# Reading a minibinder interface, mutation by mutation

The starting design is a helical minibinder of 63 residues that rests its first and third helices against an IPExxxVDY family protein from Bacteroidota. None of the binders here has been made or tested, and every structure and outcome is a computed prediction.

The target, which may be one domain of the full protein: MATRKKITRFSLEIPDDEITYSVFGLVTSEPDYRLSFSLNKKLKINLRRHDPIEITGPDGEKIQFSRFTDLSDHPAEFYTLAGNRTGKRLLSRKYNQVDYLFLKGGTRGSEGFNKLLASLRNLEGITAVFHIKETEINIDSILPH

The starting binder: MEEEMRDILDEFFEEFNNAPKSQKAAVVEKYIERFKELMKKNGYSEAVEDAISFLEELKEEAQ

The two are predicted to dock like this:
Amino acid sequence: MATRKKITRFSLEIPDDEITYSVFGLVTSEPDYRLSFSLNKKLKINLRRHDPIEITGPDGEKIQFSRFTDLSDHPAEFYTLAGNRTGKRLLSRKYNQVDYLFLKGGTRGSEGFNKLLASLRNLEGITAVFHIKETEINIDSILPH
Amino acid sequence: MEEEMRDILDEFFEEFNNAPKSQKAAVVEKYIERFKELMKKNGYSEAVEDAISFLEELKEEAQ
């Protein structure tokens, strides 16, 4: 459940826990299924293909970007891997050198951030890893709804 | 072709992840054959060849 969602009626709501996000840009020539597999092994998580991210292009066409998610421990800890490129289209144009966006969310804060960053940089086939500030991308467009 | 390849890969990961260690190599070989049949049916695809290469790597690790 992302920070999304809006608050429902107070008498029927359980207050949302504070969710923090760590976002990374991955530079690699690996196809999405290879990268997802490598992430699962390295991080001991279970990314599975999810409905793609869909946006509307300048000419009104629908553009889809691949998405994988692990929601098995949501909201304590969850993950999204999103493709940043489809053809010449970019999901985040600010990060035009990034091939994938990888997001970790959870209520446990950013504990283990440096370990996660080091693990990502140690993946075979990864050329570079960027830490992306959550204010620099549209997290809601990446999160599974 | 790519949609069909994607569906086959999703089936593979489900079966591979659930298989006991002693059967993982057999699961990989099964899906290598499925991709080869896909190319016989639909013609050559570099993307499918890349998927086969990935599966061959997994087979070596599982043996």

At the center of the site are the target's helical residues Y33 and F37. Binder L9 lies against the former, binder L58 against the latter, and binder F13 and F54 against both. Binder A51 adds a backbone hydrogen bond to target Y33.

Around this aromatic patch, binder D10, E14, E57 and E61 form salt bridges with target R49, R48, R34 and K41, respectively. Binder R6 also touches target R49. Each mutant changes one binder residue in the running best, which at first is the starting design.

## Helix 1 against target Y33, F37 and R49

The first mutation is L to Q at position 9, where the leucine rests on target Y33. Of the running best and this mutant, the running best is predicted to be the better binder by far. The mutant cannot be placed on the target with confidence, so there are no new contacts to read. A plausible explanation is that a polar amide, which is costly to remove from water, suits this spot less well than a hydrophobic side chain.

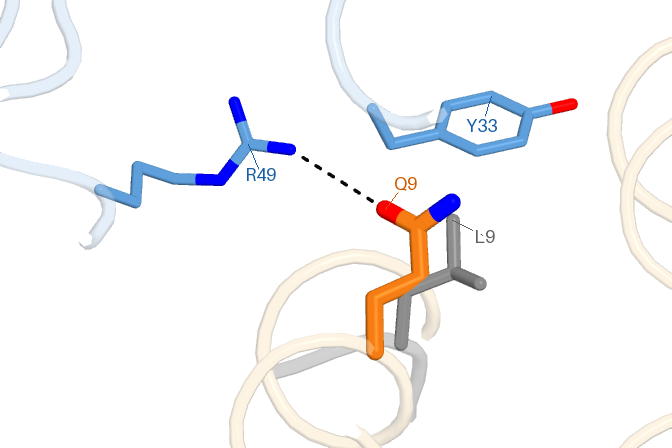
L to Q at position 9, with the old side chain in gray, the new one in orange, and target Y33 and R49 in blue. Only one of the repeated predictions is pictured each time, with dashes for its possible hydrogen bonds; some don't hold up in repeat predictions, and the text doesn't count them.

Next is F to Q at position 13, replacing a ring that touches both Y33 and F37 of the target. The model expects binding to fall. The glutamine hydrogen bonds to the backbone of target L47, and binder A51 now leans on target Y33, but these gains apparently do not repay the lost aromatic packing.

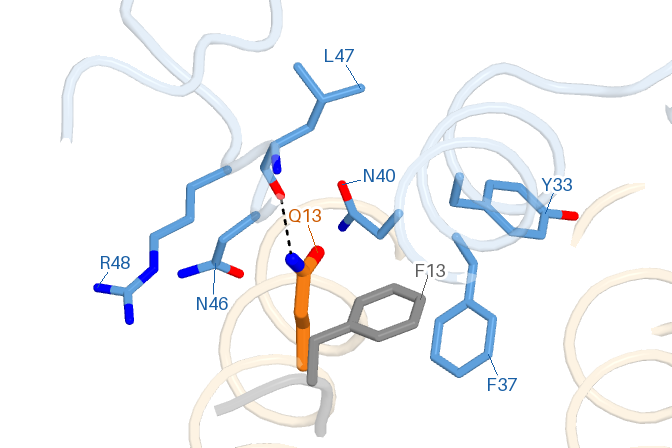
F to Q at position 13, with target residues including Y33, F37 and L47.

R to Y at position 6 replaces an arginine that lies against target R49, positive charge beside positive charge. This mutant is predicted to bind more avidly than the running best, and it takes over that role. The tyrosine hydrogen bonds to target D32 and nestles against target D32, Y33 and R49, while binder D7 gains a salt bridge to target R49. The benefit probably combines relief from charge repulsion with a better fit.

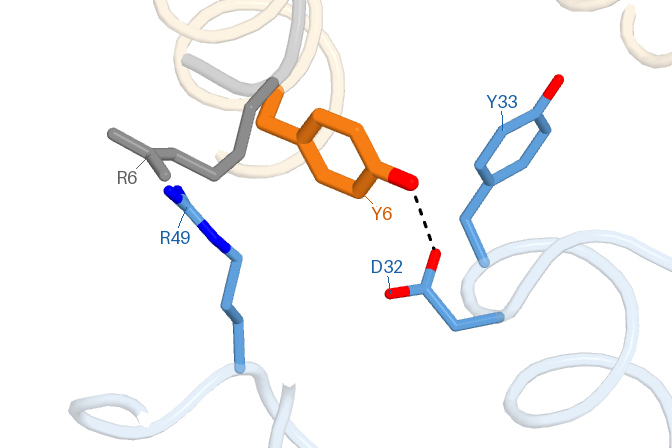
R to Y at position 6, with target D32, Y33 and R49.

With binder Y6 carried forward, F to K at position 13 puts a flexible, charged chain in place of the ring that spans target Y33 and F37. Predicted affinity drops sharply. The lysine hydrogen bonds to target S36 and still touches target F37, but both it and binder F54 are left without packing against target Y33, which binder M5 now contacts. As with glutamine, a hydrogen bond seems a poor trade for the ring, and partly burying a charge may add to the cost.

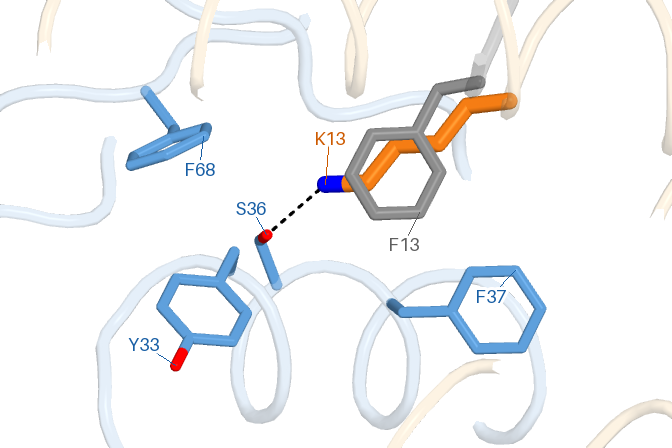
F to K at position 13, with target Y33, S36, F37 and F68.

Y to F at position 6 removes only the hydroxyl from the tyrosine that contacts target D32, Y33 and R49. The computed outcome is strongly negative for binding. The phenylalanine touches only target R49, and binder D7 loses its salt bridge, although binder D50 gains a backbone hydrogen bond to target R34. This suggests that the hydroxyl's bond to target D32 helps seat the whole ring.

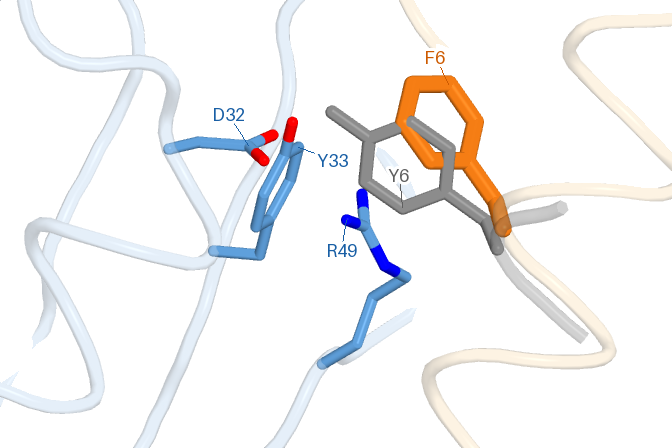
Y to F at position 6, with target D32, Y33 and R49.

## Around target P31 and F37

On helix 3, D to E at position 50 lengthens an acidic side chain that only grazes target Y33 and R34. Of the two designs, the mutant is the better predicted binder, and it becomes the running best. The glutamate reaches target P31, while the salt bridge between binder E14 and target R48 disappears. The extra methylene probably supplies packing that the shorter aspartate cannot, with no change in charge.

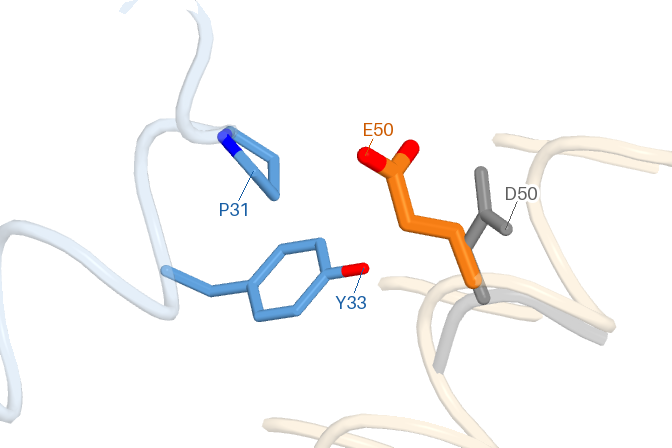
D to E at position 50, with target P31 and Y33.

In this binder, now carrying Y6 and E50, L to G at position 58 removes a side chain that rests on target F37. The model expects binding to fall steeply. Glycine makes no lasting contact with the target, and the return of binder E14's bridge to target R48 does not compensate. The mutation likely uncovers part of the aromatic patch, and glycine's flexibility may also weaken the helix.

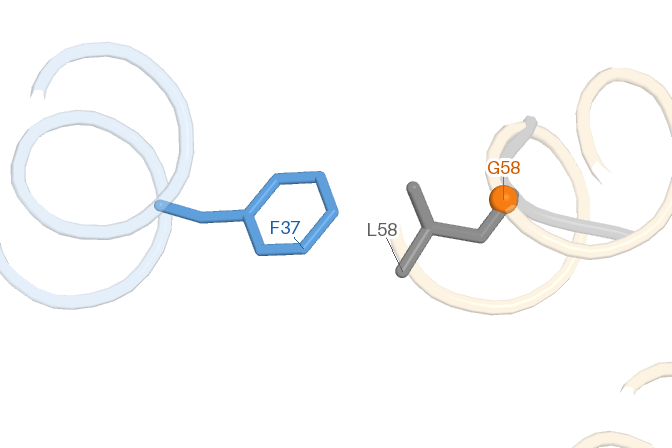
L to G at position 58, with target F37.

F to Y at position 16 adds a hydroxyl to a helix 1 ring that, in the running best, also touches target F37. The mutant is expected to bind about as well as the running best, which stays unchanged. Tyrosine keeps the contact, and binder E14 pairs with target R48. The hydroxyl finds no evident partner, which may be why it matters so little here.

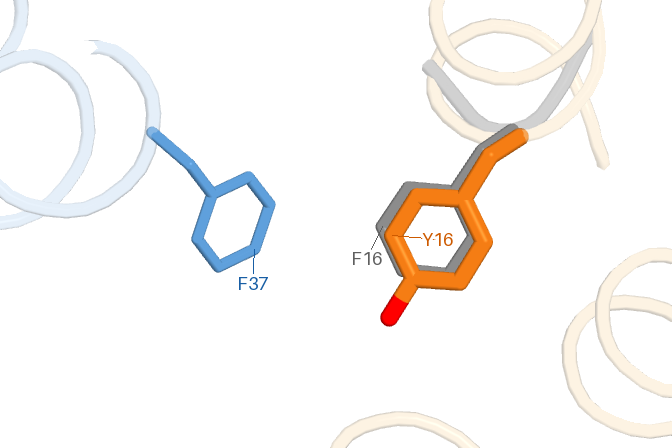
F to Y at position 16, with target F37.

## The contact with target D32, and the binder's outlying surface

Y to F at position 6 comes up again, this time alongside binder E50, altering the tyrosine that sits among target D32, Y33 and R49. Modelled affinity slips a long way. The ring now stays against target Y33 and R49, but loses target D32, and binder D7 again gives up its salt bridge. Keeping more of the packing is apparently insufficient, which strengthens the case for the hydroxyl.

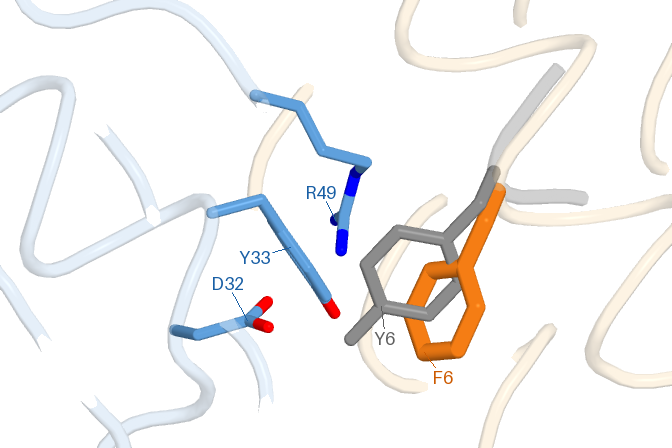
Y to F at position 6, shown beside target D32, Y33 and R49.

A to L at position 62 enlarges a residue near the end of helix 3 that has no consistent contact with the target. The computed effect on binding is essentially flat, and alanine stays. Leucine does not engage the target either, so its added hydrophobic surface presumably has nothing to cover.

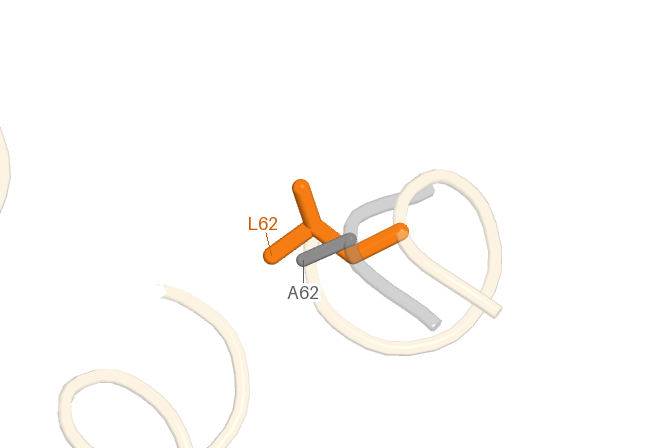
A to L at position 62, with no target residue close enough to draw.

Y to Q at position 6 swaps the ring that contacts target D32, Y33 and R49 for an amide, another group capable of hydrogen bonding. Between the two, the prediction favors the running best by a wide margin. Glutamine touches only target R49, and binder D7 loses its salt bridge while binder E14 regains its own. Polarity alone does not seem to reproduce the way tyrosine presents its hydroxyl to target D32.

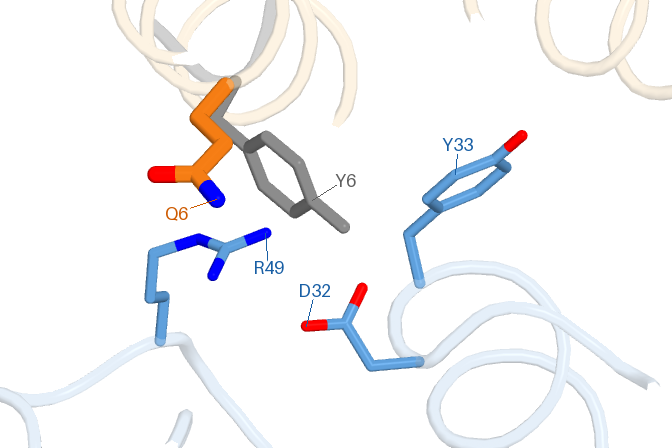
Y to Q at position 6, with target D32, Y33 and R49.

K to D at position 21 reverses the charge of a helix 2 residue that has no regular partner on the target. The model expects binding to hold, and the running best is kept. Aspartate also stays out of the interface, though binder E14 bridges to target R48. This charge is probably too remote to matter much.

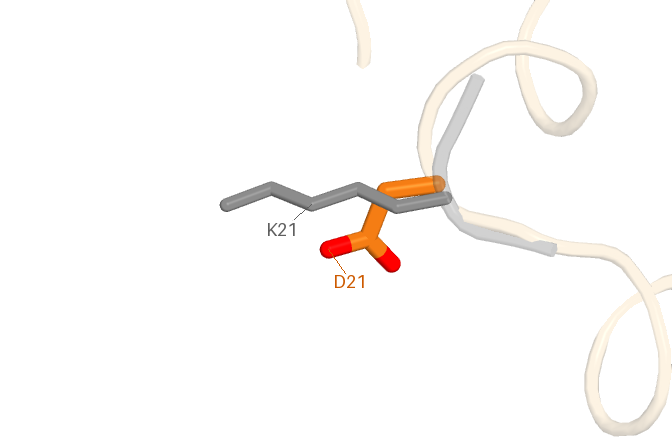
K to D at position 21, with no target residue near enough to show.

Also on helix 2, A to V at position 25 adds a branched side chain where alanine makes no sustained target contact. The mutant is predicted to bind about as avidly as the running best and is not carried forward. Valine gains no target contact, consistent with this helix lying outside the binding face.

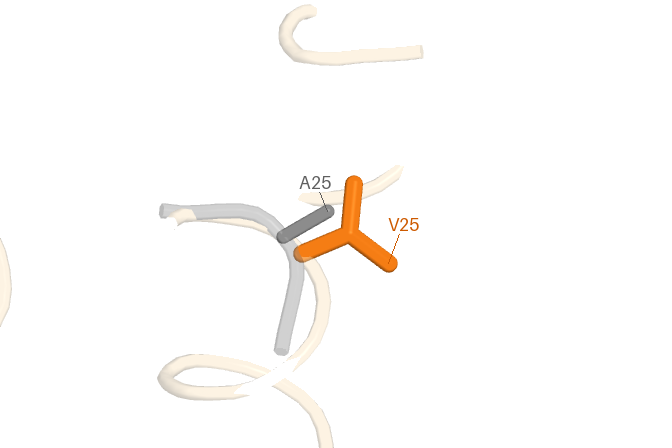
A to V at position 25, with no target residue within drawing range.

## The charged rim and the aromatic center

D to Y at position 10 replaces an aspartate that lies against target R49 and forms a salt bridge with it. With this change, predicted affinity declines severely. The tyrosine finds no stable hold on the target, and binder D7 also loses its bridge to target R49, although binder E14 regains target R48. The likely cost is leaving target R49 without its acidic partners.

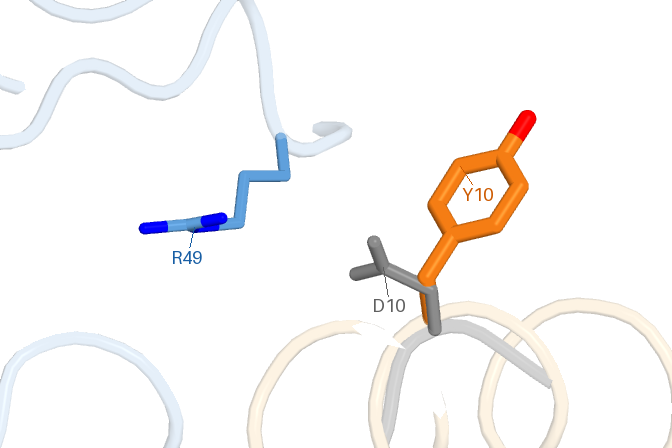
D to Y at position 10, with target R49.

F to Y at position 54 adds a hydroxyl to the ring that sits against target Y33, R34 and F37. The computed result is heavily unfavorable for binding. No reliable bound arrangement emerges, so contacts cannot explain the loss. One possibility is that this central site offers neither room nor a hydrogen bond partner for the hydroxyl, whereas binder position 16 accommodates the same mutation.

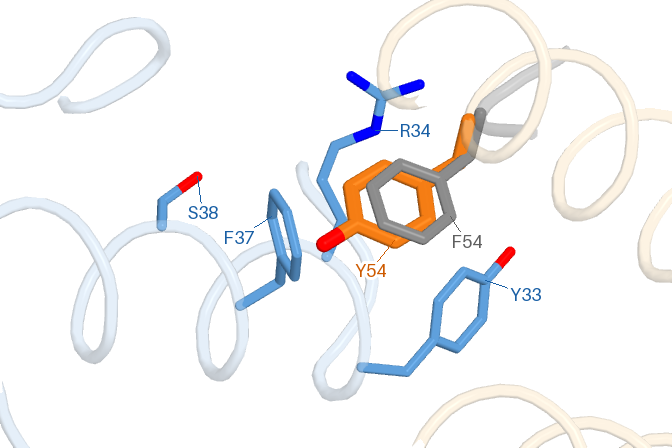
F to Y at position 54, with the mutant laid onto the earlier design's pose beside target Y33, R34, F37 and S38.

L to V at position 58 shortens the hydrophobic side chain that meets target F37. Neither design is clearly the better predicted binder, so leucine remains. Valine still reaches target F37, and binder E14 pairs with target R48. Taken with the glycine mutant, this suggests that the position needs a hydrophobic contact but allows some latitude in its shape.

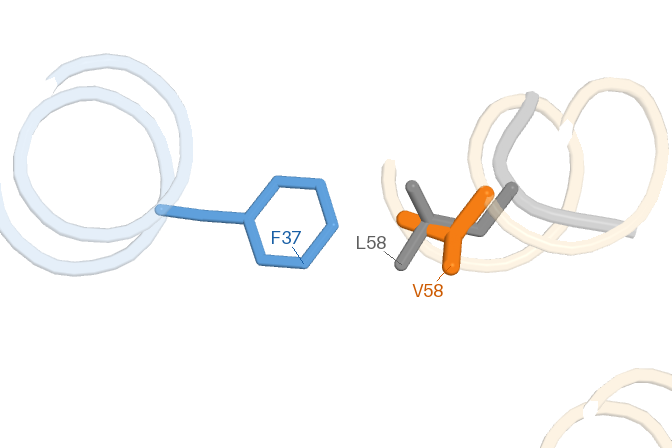
L to V at position 58, with target F37.

Y to N at position 6 puts a short amide in place of the tyrosine that meets target D32, Y33 and R49. The model expects weaker binding. Asparagine touches and hydrogen bonds to target R49 but loses the other contacts, and binder D7's salt bridge goes as binder E14's returns. The new hydrogen bond may explain why the loss is milder than with phenylalanine or glutamine.

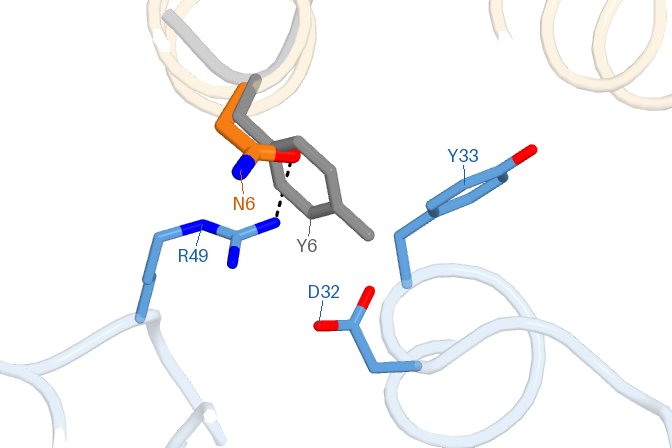
Y to N at position 6, with target D32, Y33 and R49.

D to T at position 10 exchanges the aspartate paired with target R49 for a small, neutral, polar residue. This mutant is expected to bind far less avidly than the running best. Threonine only brushes target R49, and binder D7's bridge is lost too. Since a small replacement and a bulky one both fare badly, the missing negative charge is the likeliest common cause.

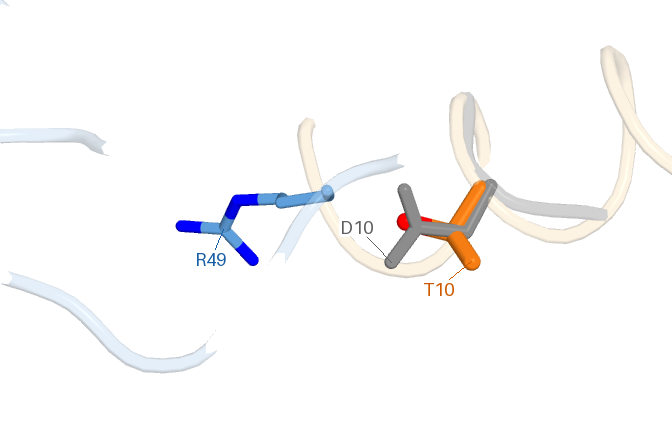
D to T at position 10, with target R49.

F to L at position 16 trades the ring lying against target F37 for a smaller, aliphatic side chain. Predicted affinity is roughly preserved, and the running best stands. Leucine makes only glancing contact with target F37, while binder E14 bridges to target R48. With tyrosine and leucine both tolerated, this position appears to be peripheral.

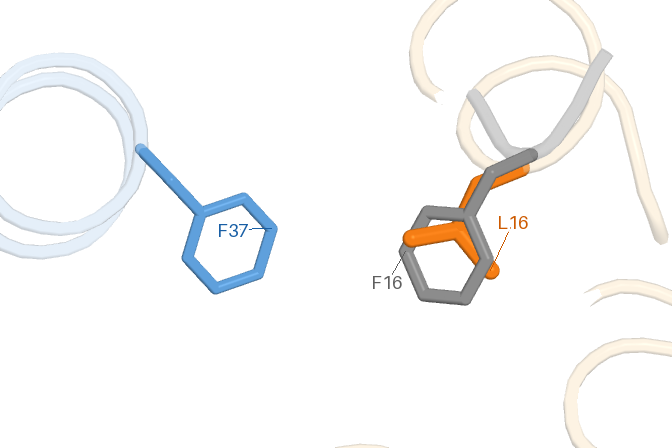
F to L at position 16, with target F37.

## The whole interface

The best design overall carries R to Y at position 6 and D to E at position 50. It is predicted to bind far better than the starting design, and its interface is modelled with confidence.

Its sequence: MEEEMYDILDEFFEEFNNAPKSQKAAVVEKYIERFKELMKKNGYSEAVEEAISFLEELKEEAQ

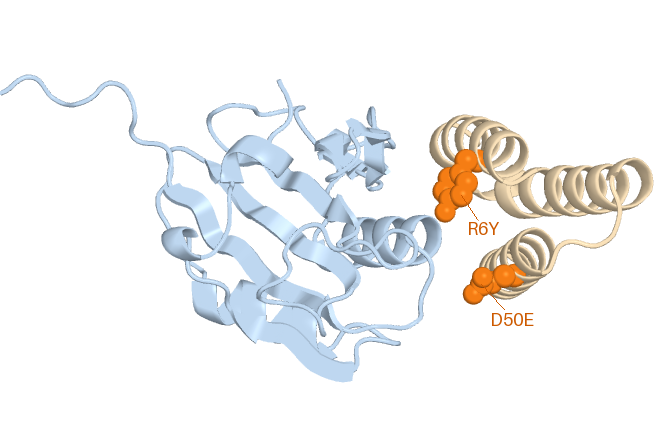
The final complex, with the target in pale blue, the binder in pale orange, and the side chains that differ from the start as orange spheres.

The predictions favor a binder that covers target Y33 and F37 with hydrophobic side chains: leucine at binder position 9, phenylalanine at 13 and 54, and leucine or valine at 58. Beside that core, they favor tyrosine at binder position 6, with its hydrogen bond to target D32, and glutamate at 50, long enough to reach target P31.

On the rim, they favor an acid at binder position 10, which joins binder D7 in holding target R49. Binder E57 and E61 keep their bridges to target R34 and K41, though no mutant tests their worth. The bridge from binder E14 to target R48 comes and goes without tracking the outcome, and binder positions 16, 21, 25 and 62 tolerate the changes tried.

The changes to avoid in the binder, by these predictions, are polar or charged residues at 9 and 13, an added hydroxyl at 54, glycine at 58, and loss of either the tyrosine at 6 or the negative charge at 10.